Interviewer: How does a nanobody grip a site made of a partly greasy helix and a strand whose backbone needs hydrogen-bond partners? That is the problem posed by the energy transducer TonB from Erythrobacter sp. EC-HK427.

The target: MASPLDTQSLATRIIGSYPSQAMRAGQEGTVGVQVTISTTGSVTRCVVTSSSGYPILDAAACDVMERHAVFAPARNRAGDPVEGLFSTSVTYALD

The starting nanobody: EVQLVESGGGLVQPGGSLRLSCAASGYTLSNYAMGWYRQAPGKGREFVAAISNSGTSIYADSVKGRFTISRDNSKNTVYLQMNSLRAEDTAVYYCAALSRTPSSKLYWGQGTQVTVSS

Predicted starting complex, target first:
């Protein structure tokens, strides 16, 4: 229902979101997240649905979604914007 | 799988300029956001710049005004123009690509050395 807008702008922010502390420590993994999208298309909540095994990576994925992701809001049958959910994942890997 | 190869590194005096290139093989970069990171000896990799496939760019504060990221999709290549280089810019520079599938994944090049020394 809710669909991402400006996905390329978000992608630049995801590139920049790999925490340098995690990189120094060789920490890698995939973070599954689910976001709640308001009637205006902004992210109001992010939940880690699948941990990477490293809290710093989990936090980075939700932080980038909360700060930078923009959506077209979900709509009911009458076309009115409603709150919606969106699920995705971010893989942090060094090679 | 994306394969990325950096070039254009070298030795340069403070205040000098270099242009780094990142070419891809195996995949067309038009669907990827691209970026540059750098890693100084004994330090972690740090973000430098990123550019969307539409040309929107962001920069780390430490390089704003001195570095320009650009892309030429017809040549399947991303560039980093580095001006007013300083000793602290000395690092291995890595090209990065982000897939656009529902799940985001970073891919890295092998790196190119930039050394700024008086």
């Amino acid at each position: 229902m809710a669909s991402p807008l400006d996905t390329q702008s978000l992608a630049t922010r995801i590139i920049g979101s790999y925490p340098s502390q995690a990189m120094r420590a060789g920490q890698e993994g995939t973070v599954g997240v689910q976001v709640t999208i308001s009637t205006t298309g902004s992210v109001t909540r992010c939940v880690v649905t699948s941990s990477s095994g490293y809290p710093i990576l989990d936090a980075a994925a939700c932080d980038v979604m909360e700060r930078h992701a923009v959506f077209a809001p979900a709509r009911n049958r009458a076309g009115d914007p409603v709150e919606g959910l969106f699920s995705t994942s971010v893989t942090y890997a060094l090679d | 799988e994306v394969q990325l190869v950096e070039s254009g590194g070298g030795l340069v005096q403070p205040g000098g300029s270099l242009r780094l290139s990142c070419a891809a093989s195996g995949y067309t970069l038009s669907n990827y956001a691209m970026g540059w990171y750098r890693q100084a000896p004994g330090k972690g990799r740090e973000f430098v710049a990123a550019i969307s496939n539409s040309g929107t760019s962001i920069y780390a504060d430490s390089v704003k005004g001195r570095f320009t990221i650009s892309r030429d999709n017809s040549k399947n290549t991303v560039y980093l123009q580095m001006n007013s280089l300083r000793a602290e810019d000395t690092a291995v520079y890595y090209c990065a690509a982000l897939s656009r599938t529902p799940s985001s994944k970073l891919y890295w090049g092998q790196g190119t050395q930039v050394t700024v020394s008086s």

Designer: It starts with Tyr37, Phe47, Leu98 and Leu106 around the target's helical Ile15, while CDR3 pairs with the target strand at Ser89 and Thr91. Numbering is sequential along each chain, not antibody-specific. Every structure and binding effect here is a computed prediction, not a measurement.

Interviewer: Each variant is built on the best design so far, the reference. Does R100K help or hurt?

Designer: It is predicted to hurt. Arg100 in CDR3 only grazes the target's Thr7, and with lysine no reliable pose emerges. So faint a contact doesn't explain that.

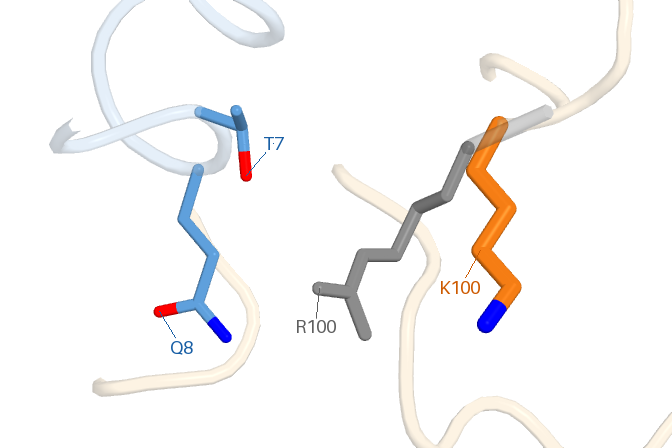
R100K near target Thr7 and Gln8, with the old side chain gray, the new one orange and target residues blue. Each close-up shows one of several predicted models, with close polar atoms joined by dashes; a bond that most other predictions lack is treated as absent in the text.

Interviewer: Does M34A+R100F+L106F reduce binding?

Designer: No, predicted binding increases, making this the reference. Phe100 reaches target Pro4, Thr7, Leu10, Phe86 and Thr88. Phe106 keeps leucine's contacts with target Ile15 and Tyr18, adding Ile14, Tyr92 and backbone pairing with Thr91. Position 34 stays marginal. Burying nonpolar surface probably helps, though the credit can't be divided.

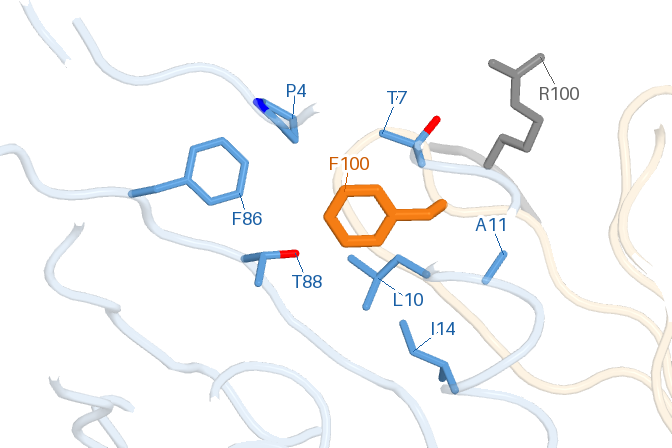
R100F among target Pro4, Leu10, Phe86 and Thr88.

Interviewer: I'm worried F100Y might wreck binding. Should I be?

Designer: Binding is predicted to worsen. The ring leaves phenylalanine's patch for target Gln8 and Ala11, perhaps because burying a hydroxyl there is costly.

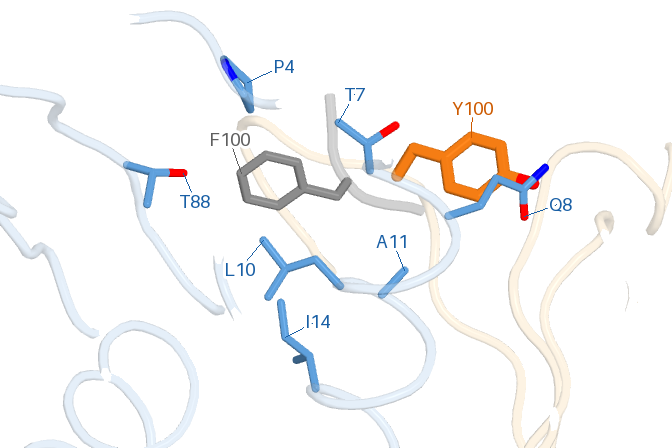
F100Y with target Gln8, Leu10 and Ala11.

Interviewer: State how L98R+P102L+F106Y alters the interaction.

Designer: The modelled interaction is diminished. Arg98 and Tyr106 gain hydrogen bonds to the target backbone, and Leu102 rests on target Leu10 and Thr88. But position 98 releases target Ala11, and Phe100 loses Pro4, Leu10 and Phe86. The new bonds apparently don't repay the lost packing.

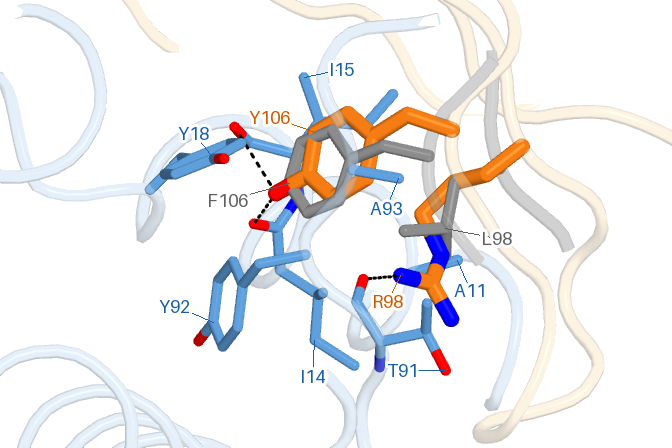
F106Y and L98R near target Ile14, Ile15 and Thr91.

Interviewer: Does F100N+F106V help or hurt?

Designer: It hurts badly in the prediction, leaving no trustworthy pose. Both rings give way to small side chains, one polar, which probably can't cover the same nonpolar surface.

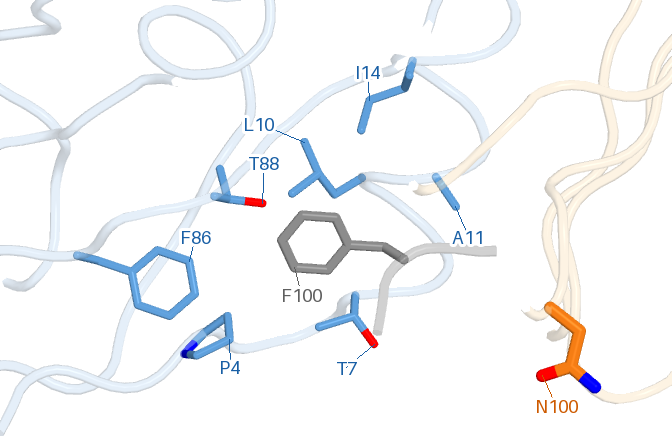
F100N laid onto the earlier pose, near target Leu10 and Phe86.

Interviewer: Does Y32F reduce binding?

Designer: No, predicted binding holds, and the reference stays. Either CDR1 ring only brushes target Gln8, so the hydroxyl seems dispensable.

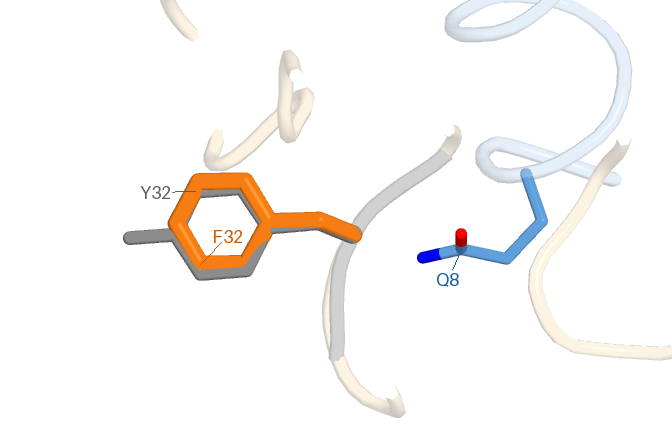
Y32F beside target Gln8.

Interviewer: Should I worry about A50Y?

Designer: Yes, binding is predicted to worsen sharply. Ala50 in CDR2 sits against target Ile15, and tyrosine yields no dependable complex. There is probably no room for a ring.

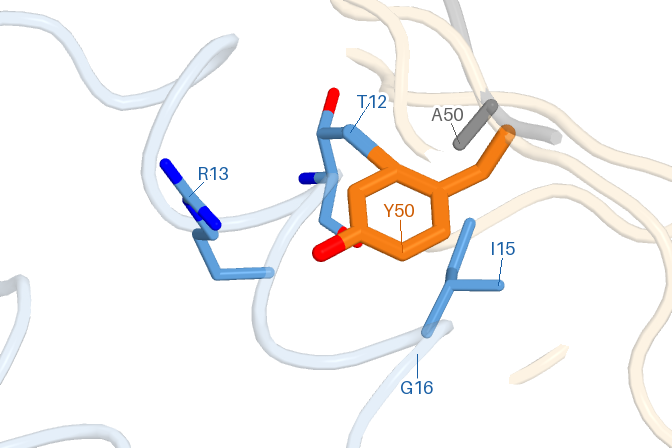
A50Y with target Thr12, Ile15 and Gly16.

Interviewer: How does S54T alter the interaction?

Designer: The computed interaction is enhanced, so this becomes the reference. Neither residue holds a steady target contact. Over in CDR3, Thr101 and Pro102 gain hydrogen bonds to target Thr88 and Ser89, while Ser103 leaves Ser89. The contacts don't reveal how a CDR2 methyl group would cause this.

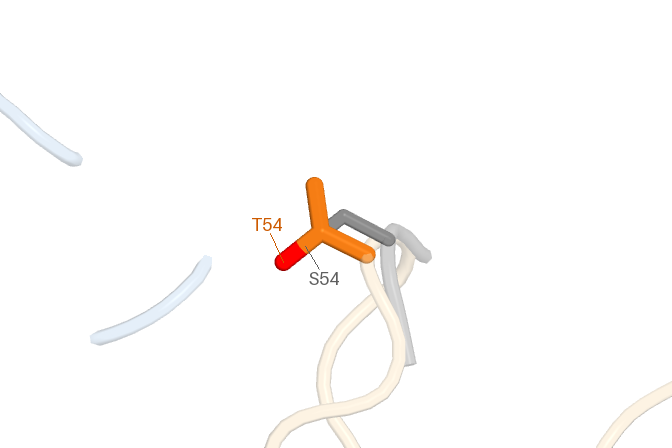
S54T, with no target residue close enough to draw.

Interviewer: Does A33S+K105H help or hurt?

Designer: It is expected to hurt greatly. Ser33 keeps alanine's packing and adds hydrogen bonds to target Gln8 and Thr12; His105 touches target Thr91 as lysine does. Yet Phe100 loses a contact with target Met65, and CDR3 loses bonds to the strand. Either mutation could be responsible.

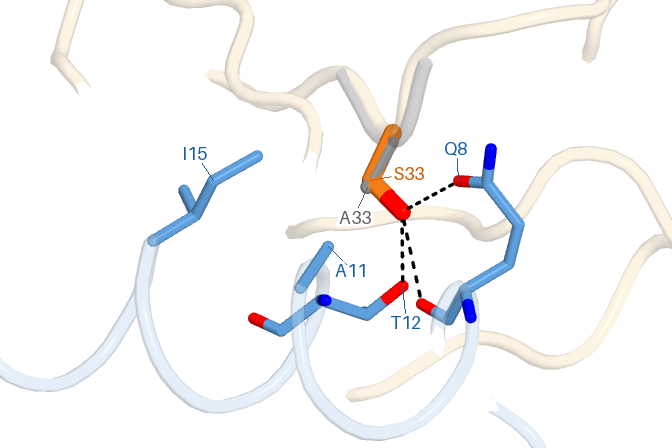
A33S with target Gln8, Ala11 and Thr12.

Interviewer: Does N53S+F106L reduce binding?

Designer: No, modelled binding holds, with no change of reference. Ser53 keeps the hydrogen bond to target Gln8 with less packing. Leu106 gives up target Ile14 and Tyr92 but retains Ile15, Tyr18 and the Thr91 backbone pairing, so a ring looks optional here.

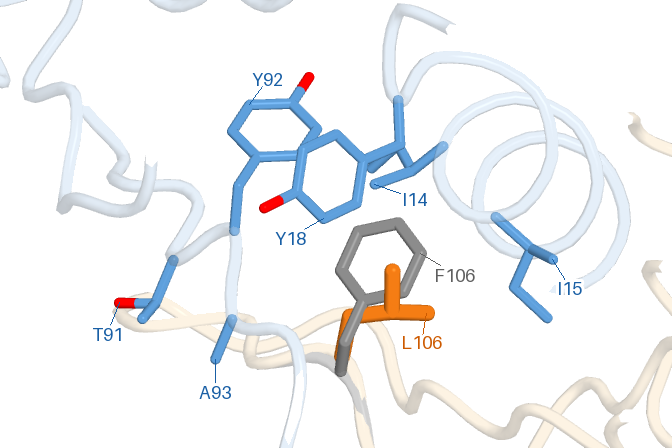
F106L near target Ile14, Ile15, Tyr18 and Tyr92.

Interviewer: Is L98M cause for worry?

Designer: Yes, binding is predicted to worsen. Methionine keeps target Ile14 and Ile15 but loses Ala11. Leucine's branched shape may fit this helix face better.

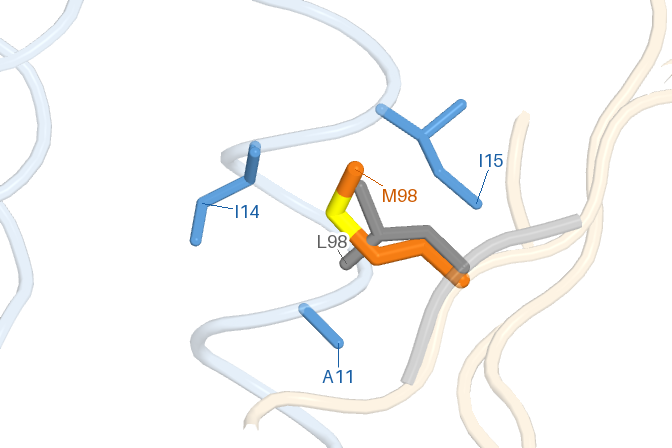
L98M against target Ala11, Ile14 and Ile15.

Interviewer: State what F106R does to the interaction.

Designer: It is greatly diminished in the prediction, with no credible pose. Phenylalanine lies among target Ile14, Ile15, Tyr18 and Tyr92, probably too greasy a setting for a charge.

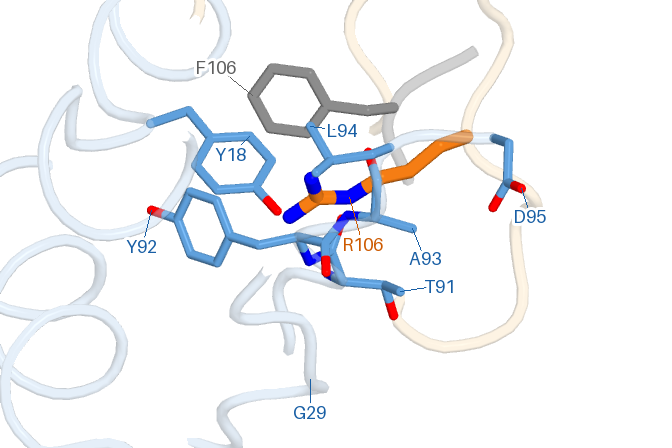
F106R laid onto the earlier pose, near target Tyr18, Tyr92 and Asp95.

Interviewer: Does S52I help or hurt?

Designer: It is predicted to hurt severely. Isoleucine keeps target Gln8 and adds packing on Ser9 and Thr12, but the hydrogen bond to Thr12 goes. Ala50 loses target Ile15, and Thr101 its bond to target Thr88. The extra bulk may shift the binder.

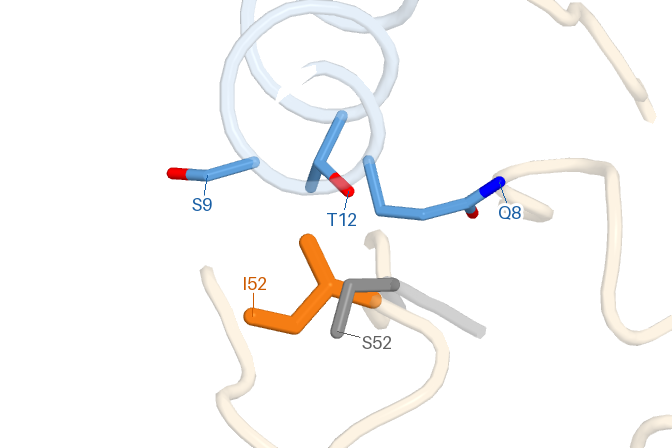
S52I with target Gln8, Ser9 and Thr12.

Interviewer: Does S104G reduce binding?

Designer: Yes, predicted binding falls steeply. Backbone pairing with target Ser89 and Thr91 survives, but Phe100 loses target Pro4 and Phe86, and Thr101 loses Thr88. Glycine's flexibility may loosen the loop.

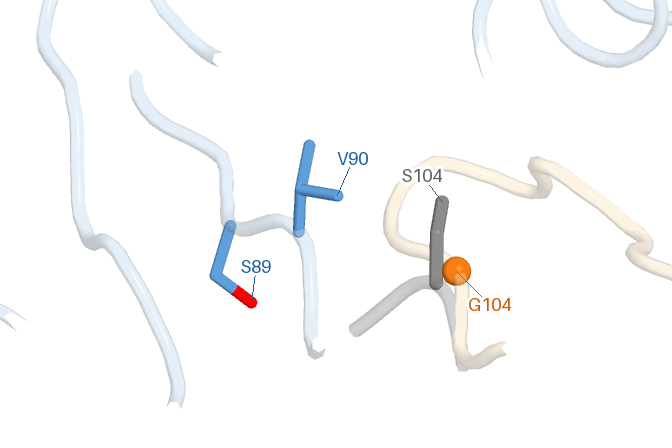
S104G beside target Ser89 and Val90.

Interviewer: I'm worried about A50V. Should I be?

Designer: Yes, binding is expected to be far worse. Valine touches target Thr12 as well as Ile15, but the binder's Ser52 and Ile58 lose their contacts with Thr12. As with tyrosine, crowding seems likely.

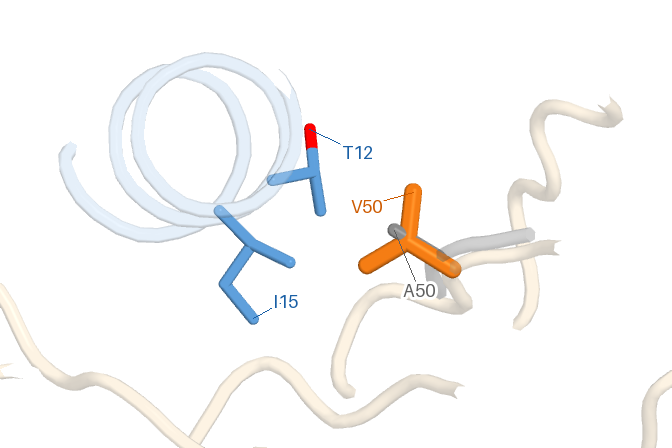
A50V against target Thr12 and Ile15.

Interviewer: How does I51A+N53R+L98Y alter the interaction?

Designer: The modelled interaction is diminished. Position 51 remains peripheral, Arg53 still meets target Gln8, and Tyr98 keeps leucine's partners. However, Thr101 and Pro102 lose hydrogen bonds to the target strand. The larger residue at 98 may displace CDR3, but it isn't isolated here.

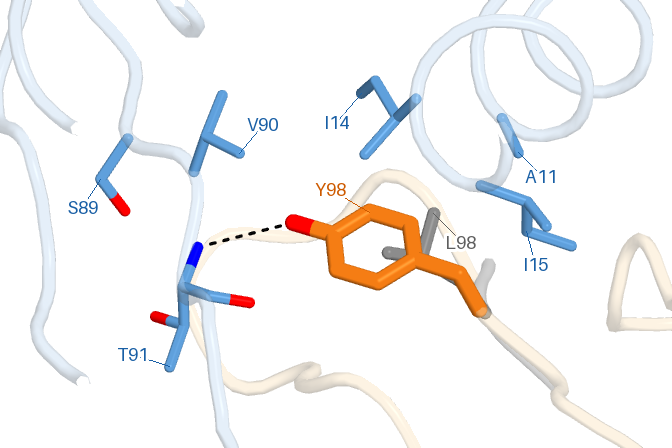
L98Y among target Ala11, Ile14, Ile15 and Thr91.

Interviewer: Does P102A help or hurt?

Designer: Neither, by prediction, so the reference stays. Alanine makes the same backbone-mediated bonds to target Thr88 and Ser89, suggesting proline's ring is unnecessary.

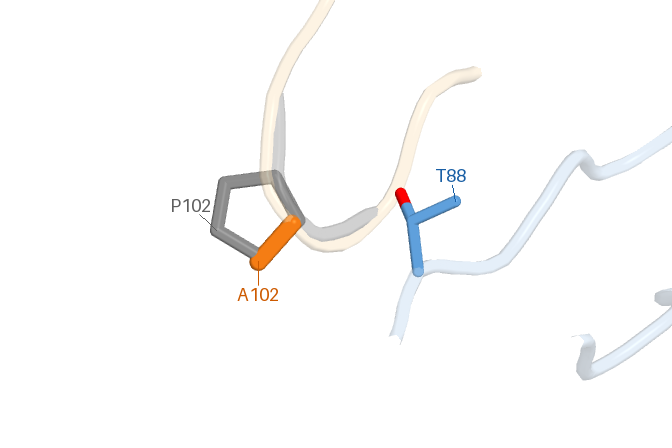
P102A beside target Thr88.

Interviewer: Does S52T+P102S reduce binding?

Designer: No, predicted binding increases, and this becomes the reference. Thr52 stays on target Gln8 but drops the Thr12 bond, so losing that bond alone is unlikely to explain isoleucine's result. Ser102 keeps target Ser89 and lets go of Thr88. Asn53 gains a backbone-mediated bond to Gln8, and Ala50 moves from Ile15 to Thr12. These trades don't clearly explain the gain or single out either mutation.

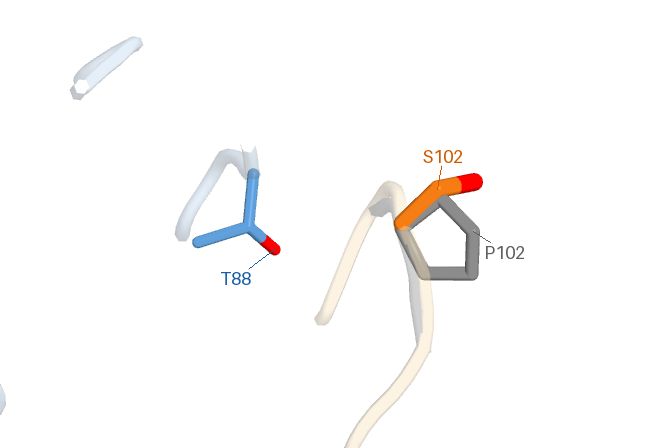
P102S beside target Thr88.

Interviewer: Which design comes out best overall?

Designer: That one, carrying M34A+S52T+S54T+R100F+P102S+L106F. It is predicted to bind far better than the start, with a confidently modelled interface.

Its sequence: EVQLVESGGGLVQPGGSLRLSCAASGYTLSNYAAGWYRQAPGKGREFVAAITNTGTSIYADSVKGRFTISRDNSKNTVYLQMNSLRAEDTAVYYCAALSFTSSSKFYWGQGTQVTVSS

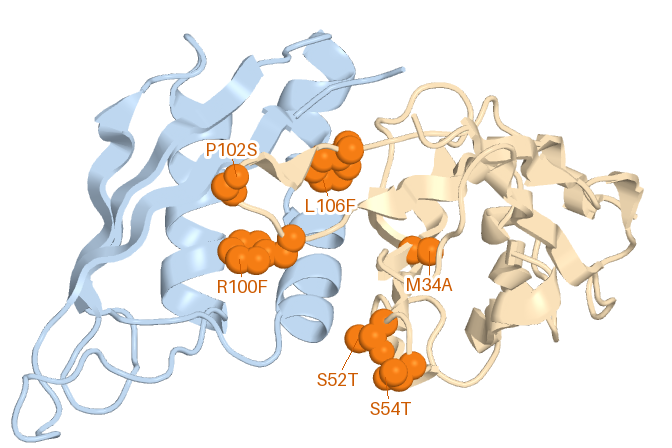
The final complex, with the target pale blue, the binder pale orange and side chains that differ from the start as orange spheres.

Interviewer: So what does this target want from a binder?

Designer: The predictions favor nonpolar CDR3 side chains between helix and strand: phenylalanine at 100 against target Leu10 and Phe86, leucine at 98 against Ala11, Ile14 and Ile15, and phenylalanine or leucine at 106 against Ile15 and Tyr18. Framework Tyr37 and Trp108, never varied, add packing and hydrogen bonds.

They also favor a loop that pairs with the target backbone from Thr88 to Thr91, with serine rather than glycine at 104; position 102 accepts proline, alanine or serine. CDR2 should stay compact against the helix, with alanine at 50 and serine or threonine at 52, while threonine at 54 seems to help indirectly.

Avoid bulk at 50 and 52, a polar group at 100 and a charge at 106. Distrust new contacts that come at the cost of Phe100's packing or the strand pairing.